The target was the plant protein BOLA2, with this sequence: MVTKEQVEASLTSKLKPIHLEVIDISGGCGSSFEVEVVSEQFEGKRLLERHRMVNAALEEEMKEIHALSIKKAQTPQQWKPPSQDSATLTKDA

The starting antibody Fv had this sequence (chains numbered sequentially, H: marking heavy, L: light and no prefix the target): VH: QVQLVQSGAEVKKPGSSVKVSCKASGYTFGSNFVSWVRQAPGQGLEWMGRIFPNLGLTNYAQKFQGRVTITADKSTSTAYMELSSLRSEDTAVYYCARILYYISPNNNDDYWGQGTTVTVSS VL: QSVLTQPPSASGTPGQRVTISCSGSSSKFALLEINWYQQLPGTAPKLLIYDNDERPRGVPDRFSGSKSGTSASLAISGLQSEDEADYYCAAWGVSRKEFVFGGGIKLTVL

Predicted structure:
Amino acid sequence: MVTKEQVEASLTSKLKPIHLEVIDISGGCGSSFEVEVVSEQFEGKRLLERHRMVNAALEEEMKEIHALSIKKAQTPQQWKPPSQDSATLTKDA
Amino acid sequence: QVQLVQSGAEVKKPGSSVKVSCKASGYTFGSNFVSWVRQAPGQGLEWMGRIFPNLGLTNYAQKFQGRVTITADKSTSTAYMELSSLRSEDTAVYYCARILYYISPNNNDDYWGQGTTVTVSS
Amino acid sequence: QSVLTQPPSASGTPGQRVTISCSGSSSKFALLEINWYQQLPGTAPKLLIYDNDERPRGVPDRFSGSKSGTSASLAISGLQSEDEADYYCAAWGVSRKEFVFGGGIKLTVL
Repeated sequence: MVTKEQVEASLTSKLKPIHLEVIDISGGCGSSFEVEVVSEQFEGKRLLERHRMVNAALEEEMKEIHALSIKKAQTPQQWKPPSQDSATLTKDA
Repeated sequence: QVQLVQSGAEVKKPGSSVKVSCKASGYTFGSNFVSWVRQAPGQGLEWMGRIFPNLGLTNYAQKFQGRVTITADKSTSTAYMELSSLRSEDTAVYYCARILYYISPNNNDDYWGQGTTVTVSS
Repeated sequence: QSVLTQPPSASGTPGQRVTISCSGSSSKFALLEINWYQQLPGTAPKLLIYDNDERPRGVPDRFSGSKSGTSASLAISGLQSEDEADYYCAAWGVSRKEFVFGGGIKLTVL
């Protein structure tokens, strides 16, 4: 059985994210997860390679889970924390 | 050469606030977490929180949530920790640090400030 | 969140090997990556081991780390008088997004 904590630990160990969110979208059954990963390791990588890196970090977990949705795979430069996503804060000109 | 240089010792009364500064040099300040750790006399280390300066992203230990505020000024490469509603139990040495949270080719060690003594007494 | 537990003290004699332990109270301990810190009297802590068993540059290989189950260990071989210090295990708690230190262990070199 794959837990949220196991997914978090594997992504942290392999990708060393500055921000990570993991949500069990199967109602706690451990069969489907949604992830947001912000890592410097994505620098210079196109989106497909970033998704491969996330999948590779979860290689063992993927043997048992039904689905993985990668909501974000971003560098720190690309990522805007929720408090910075306000239209007022990001509008200039 | 990485350096973290902290502001000087403080004596405070219960109920007041203290703000400690930590000036960083010798590395890219904005893209590395700055952490705050305290140590009461004869006691162990307590992590208080951290900031990623480029993003203003903070994480706080639950024990200090609501009393601690960690900020950074990228233009001066200086991090700040403010602790409010001080009590005698807050008497401690306060360290800023660049704690190793991840491995990279250029980030395989910690760096710690010299410590700032804060004394809370009536 | 798991508390990292360390015995309060340990002792050894010069030239010998000493092992210092760190344990957690939950099955989630196995998911943690354990760091070890040395703190000499009156100084800031110094990183000795990260990611359970990795040494930063400049730390001699007589310091080694290991982890299994609900326990982690720091081994110091060829014990020297200057190894007398406080030693802390620590880990990043991913779910709670906070760094946690163990209570520390005072090593005395006899």

All structures and the effects of every swap were inferred from computation, not measured.

## Candidate 1

Against the starting design, H:S31R + H:Y101N + L:S95L lost heavily on predicted affinity. L:S95 had hydrogen-bonded to target E8, which a leucine side chain cannot do, while H:S31 and H:Y101 had only grazed E40 and K16, respectively. The variant could not be placed reliably on the target. Losing the hydrogen bond was a plausible cause, though the three swaps were not separated.

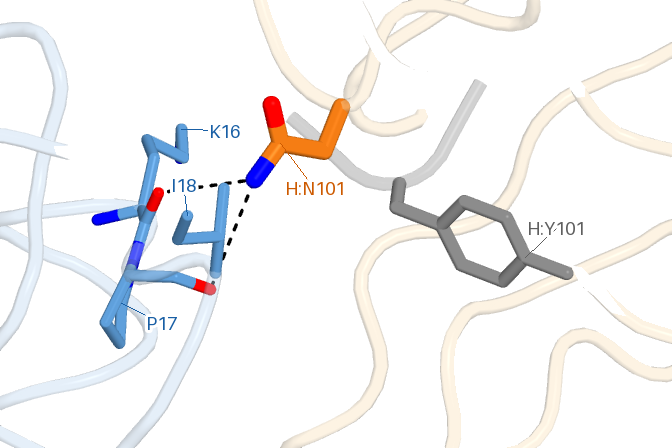
H:Y101N beside target K16, P17 and I18, with the old side chain in gray, the new one in orange and target residues in blue. Only one of the repeated predictions is pictured each time, with dashes for its possible hydrogen bonds; the text follows the consensus of the predictions, so the two can differ.

## Candidate 2

H:F52D + H:Y102F + L:L31T was predicted to be strongly affinity-lowering. H:F52 had rested against target I18 and P76, H:Y102 against K16, and L:L31 against E5, Q6 and A9. No dependable pose emerged to show what replaced these contacts. A charged aspartate facing a hydrophobic patch seemed the likeliest liability, but either companion swap could have contributed.

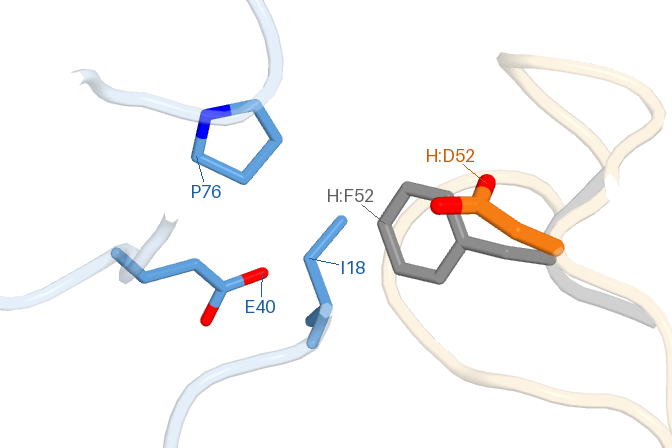
H:F52D near target I18, E40 and P76, with the variant superimposed on the earlier pose.

## Candidate 3

It seemed from the prediction that H:F29Y + H:N108P + L:E33I left affinity lower. Neither heavy-chain residue had held a steady target contact, whereas L:E33 had made a hydrogen bond to S13 and a salt bridge with K16. Isoleucine can form neither, which may explain the decline, although the variant's binding geometry remained uncertain.

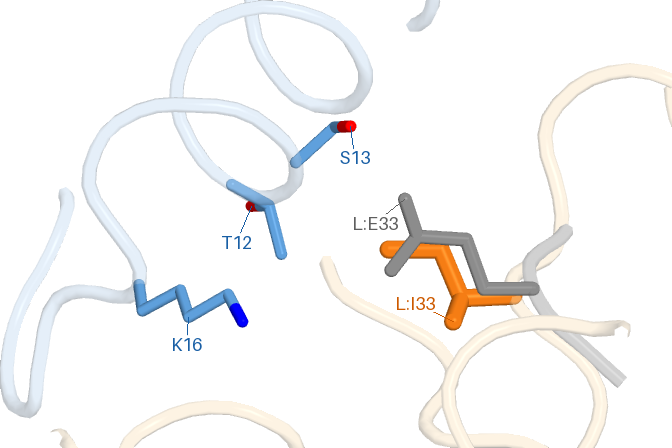
L:E33I beside target T12, S13 and K16.

## Candidate 4

The H:F33L + H:F52W + L:L31Y variant was modelled as engaging the target far less strongly than the incumbent, which was still the starting design. Both phenylalanines had leaned on target I18, and L:L31 had lain along the helix carrying E5 and A9. The swaps removed one aromatic ring and added bulk at the other two sites. They may have spoiled the fit, but there was no trustworthy pose to confirm it.

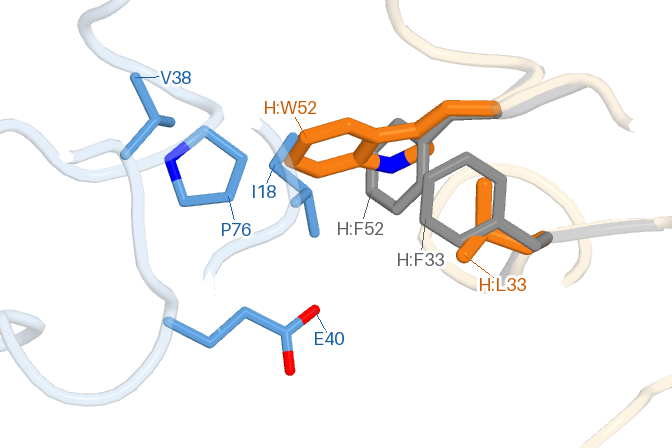
H:F52W and H:F33L near target I18, V38, E40 and P76, with the variant overlaid on the earlier pose.

## Candidate 5

Against the incumbent, L:E33D won on predicted affinity and was carried forward. Aspartate, one methylene shorter than glutamate, kept the salt bridge with target K16 and the hydrogen bond to S13, though it no longer packed against that serine. Elsewhere, H:Y102 gained contact with E40 and L:K28 stopped packing against E5. The shorter acid may have offered K16 the same charge with less flexibility to lose on binding.

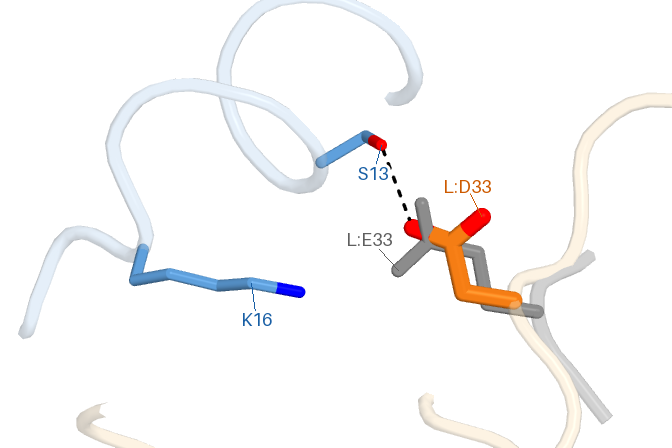
L:E33D beside target S13 and K16.

## Candidate 6

H:F33Y + H:L55V + H:L57F was computed to be affinity-enhancing, and all three swaps joined the incumbent. H:Y33 kept its ring against target I18 and added a hydrogen bond to that residue's backbone, something phenylalanine has no hydroxyl for. At H:55, valine touched W79 and K80 where leucine had touched W79 and P81. At H:57, phenylalanine met H19 and W79 where leucine had met I18 and W79.

The pose also shifted. H:F52 reached W79 and H:Y102 reached I18, while L:L31 left E5 and L:D33 lost its hydrogen bond to S13. The new backbone bond and fuller aromatic packing around W79 probably outweighed those losses, but no single swap could be credited.

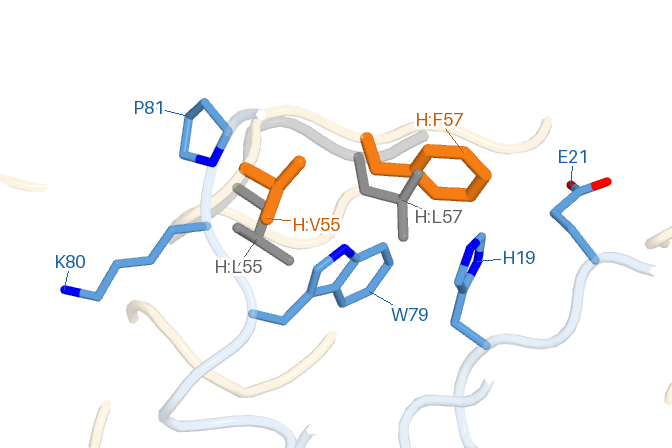
H:L55V and H:L57F near target H19, E21, W79, K80 and P81, with the old binder superimposed on the new pose.

## Candidate 7

H:D110E + L:L31I + L:R96A appeared to leave predicted affinity higher, and this candidate became the incumbent. L:I31 sat against target A9, as the leucine had. Neither H:110 nor L:96 made a steady target contact before or after, and H:Y102 lost its contact with I18. The contacts did not explain the gain.

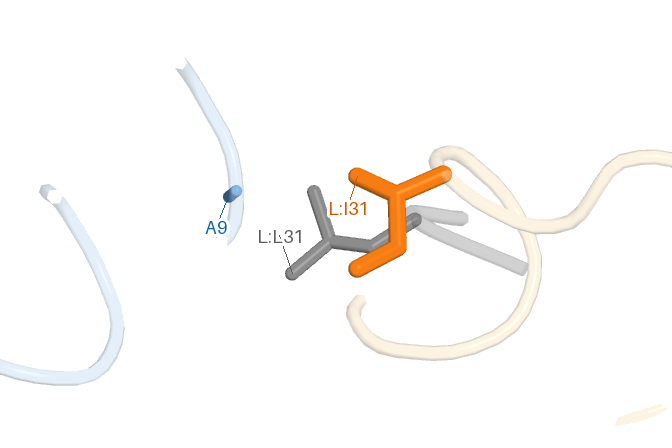
L:L31I beside target A9.

## Candidate 8

The H:S104N variant was predicted to engage the target far less strongly than the incumbent did. Serine and asparagine both hydrogen-bonded to target E40 and packed against it, and H:Y102 regained I18, so the contacts gave no clear reason for so large a drop. Because the swap came alone, it did show that the position was sensitive. A small hydroxyl may have suited the space beside E40 better than a larger amide.

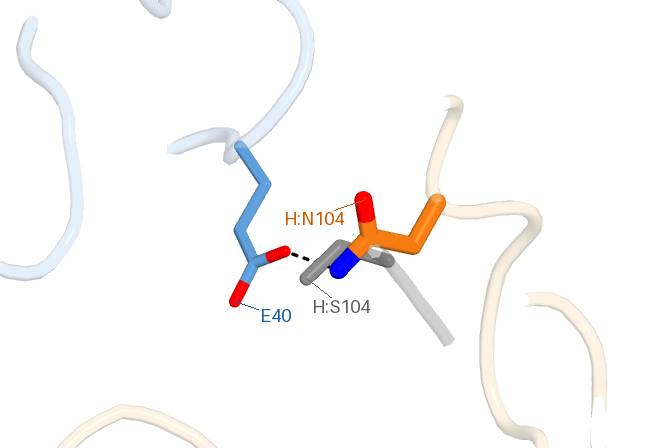
H:S104N beside target E40.

## Candidate 9

Against the incumbent, H:F52I + H:S104R + L:S95F lost by a wide margin on computed affinity. H:F52 had spanned target I18, P76 and W79, while H:S104 and L:S95 had hydrogen-bonded to E40 and E8, respectively. The variant found no reliable placement. Removing the ring and replacing both serines with bulky residues probably disturbed several anchors at once, and any attraction between arginine and E40 evidently did not compensate.

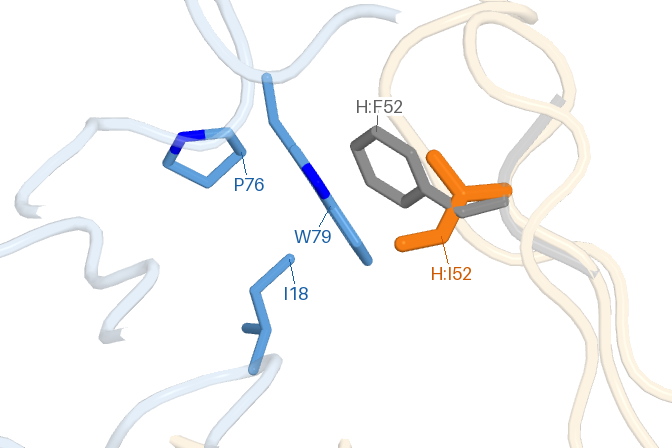
H:F52I near target I18, P76 and W79, with the variant overlaid on the earlier pose.

## Candidate 10

H:D109E was predicted to be affinity-lowering. Neither acid made a lasting contact with the target, and the one change at the interface was that H:Y102 touched I18 again. This left the loss unexplained, although an indirect effect on the shape of CDR-H3 was possible.

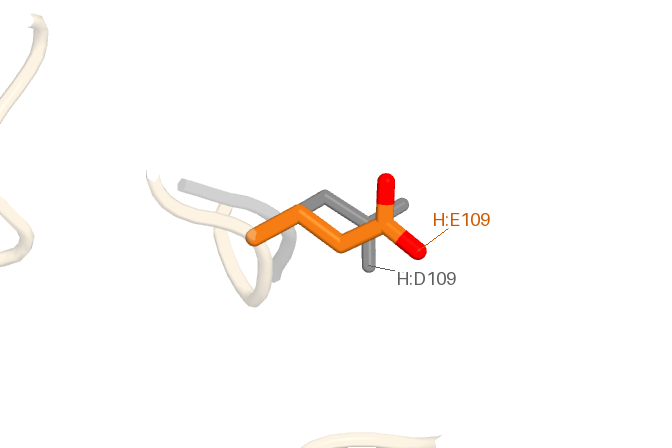
H:D109E, with no target residue near enough to be drawn.

## Candidate 11

It seemed that H:I103T + L:F29I + L:G93D left modelled affinity much lower. None of the original residues had touched the target consistently, and the variant's pose was too uncertain to read. They may instead have supported the binding loops: H:I103 lay between the contacting residues H:Y102 and H:S104, and L:G93 directly preceded L:V94 and L:S95.

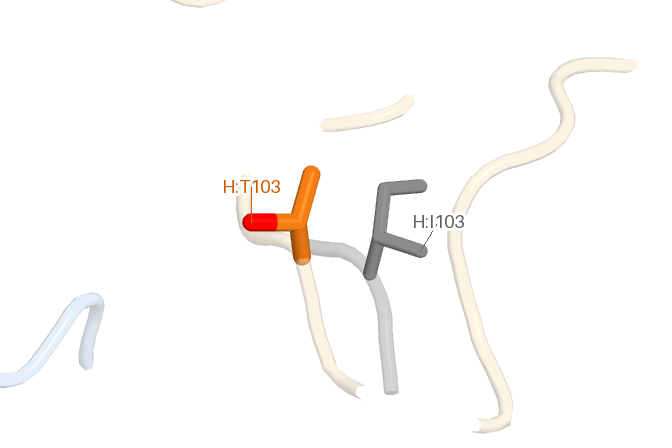
H:I103T, with no target residue within drawing range.

## Candidate 12

The H:Y33F + H:V55F + L:D33E variant was expected to engage the target much more weakly than the incumbent. Two swaps restored starting residues, removing the hydroxyl that bonded to the target I18 backbone and lengthening the acid paired with K16. The third put a large ring where valine had fitted against W79 and K80. The result agreed with candidates 5 and 6, but with three swaps and no credible pose, the loss could not be apportioned.

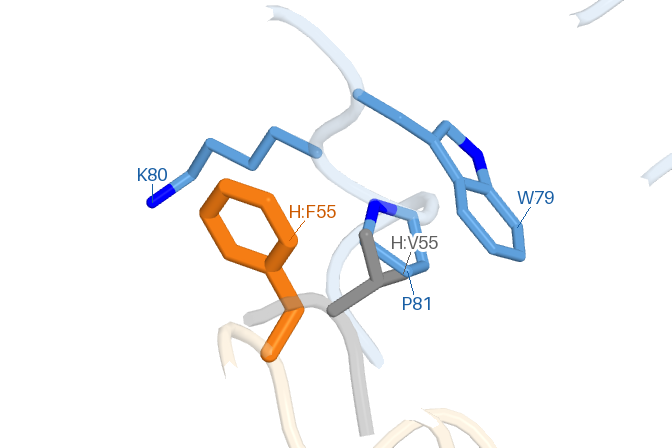
H:V55F beside target W79, K80 and P81.

## Candidate 13

Against the incumbent, H:I103T + L:P56L + L:G93D lost heavily on predicted affinity. None of these positions held a steady target contact before or after. The pose nevertheless moved, with L:S95 losing its hydrogen bond to E8 and H:Y102 picking up I18. Glycine permits backbone shapes that other residues resist, so L:G93D may have distorted CDR-L3, though it was never tested alone.

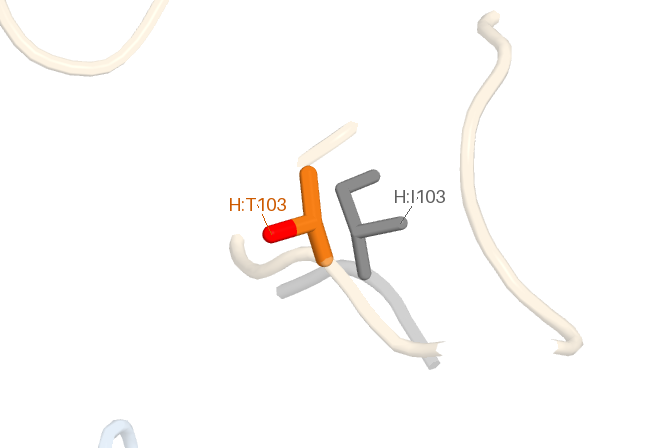
H:I103T, shown without target residues because none lay close enough.

## Candidate 14

L:K97Y was computed to be sharply affinity-lowering. In the incumbent, L:K97 formed a salt bridge with target E21, which neutral tyrosine cannot reproduce. The variant could not be positioned with confidence. As the only swap, it suggested that this charge pair was an important anchor, although the ring's bulk could also have interfered.

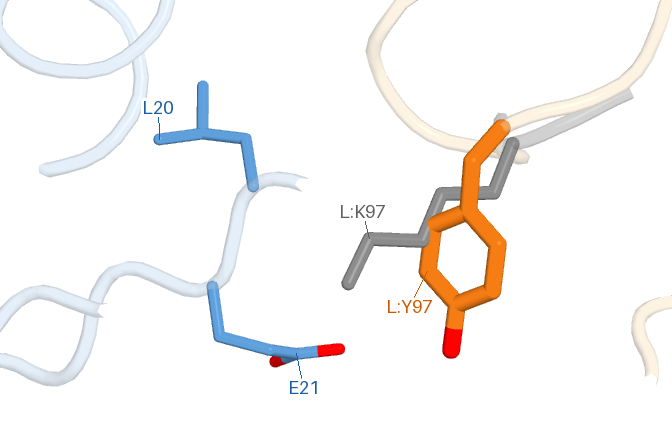
L:K97Y near target L20 and E21, with the variant superimposed on the earlier pose.

## Candidate 15

H:I103T + H:S104N + L:G93D appeared to leave predicted affinity far lower. Of the original residues, only H:S104 had steadily contacted the target, at E40, and no dependable pose emerged for the variant. H:S104N had been very costly alone, so this result said little about the other two swaps.

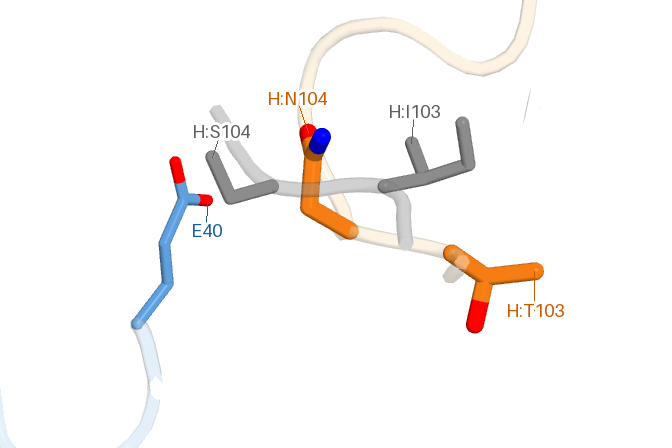
H:S104N and H:I103T, shown with target E40.

## The final design

The best design was candidate 7, whose predicted affinity was far above that of the start and whose interface was modelled with confidence. It carried H:F33Y + H:L55V + H:L57F + H:D110E + L:L31I + L:E33D + L:R96A.

Its sequence was: VH: QVQLVQSGAEVKKPGSSVKVSCKASGYTFGSNYVSWVRQAPGQGLEWMGRIFPNVGFTNYAQKFQGRVTITADKSTSTAYMELSSLRSEDTAVYYCARILYYISPNNNDEYWGQGTTVTVSS VL: QSVLTQPPSASGTPGQRVTISCSGSSSKFAILDINWYQQLPGTAPKLLIYDNDERPRGVPDRFSGSKSGTSASLAISGLQSEDEADYYCAAWGVSAKEFVFGGGIKLTVL

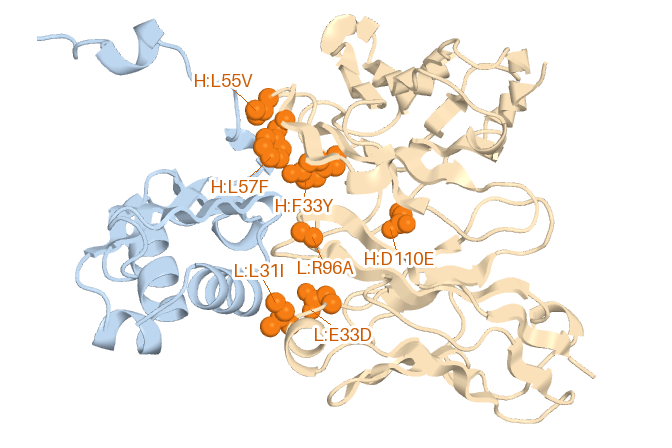
The whole final complex, with the target in pale blue, the binder in pale orange and side chains that differ from the start as orange spheres.

On the heavy chain, the predictions favored aromatic cover for the target patch formed by I18, H19, P76 and W79. That meant tyrosine at H:33 to bond with the I18 backbone, phenylalanines at H:52 and H:57, and a compact valine at H:55, all judged in combinations. In CDR-H3, H:Y102 lay against K16 and E40, and serine was clearly preferred to asparagine at H:104.

On the light chain, they favored complementary charges: aspartate over glutamate at L:33, joining the untested L:D51 at target K16, and lysine at L:97 for E21. Aliphatic side chains at L:31 and L:94 covered the helix bearing E8, A9 and T12, while the hydroxyl of L:S95 bonded to E8.

The predictions argued most directly against H:S104N, L:K97Y and, less severely, H:D109E. Every combination that replaced H:F52 or L:S95, removed the acid at L:33, or paired H:I103T with L:G93D also lost, so even loop residues with no steady target contact were not safe to treat as free positions.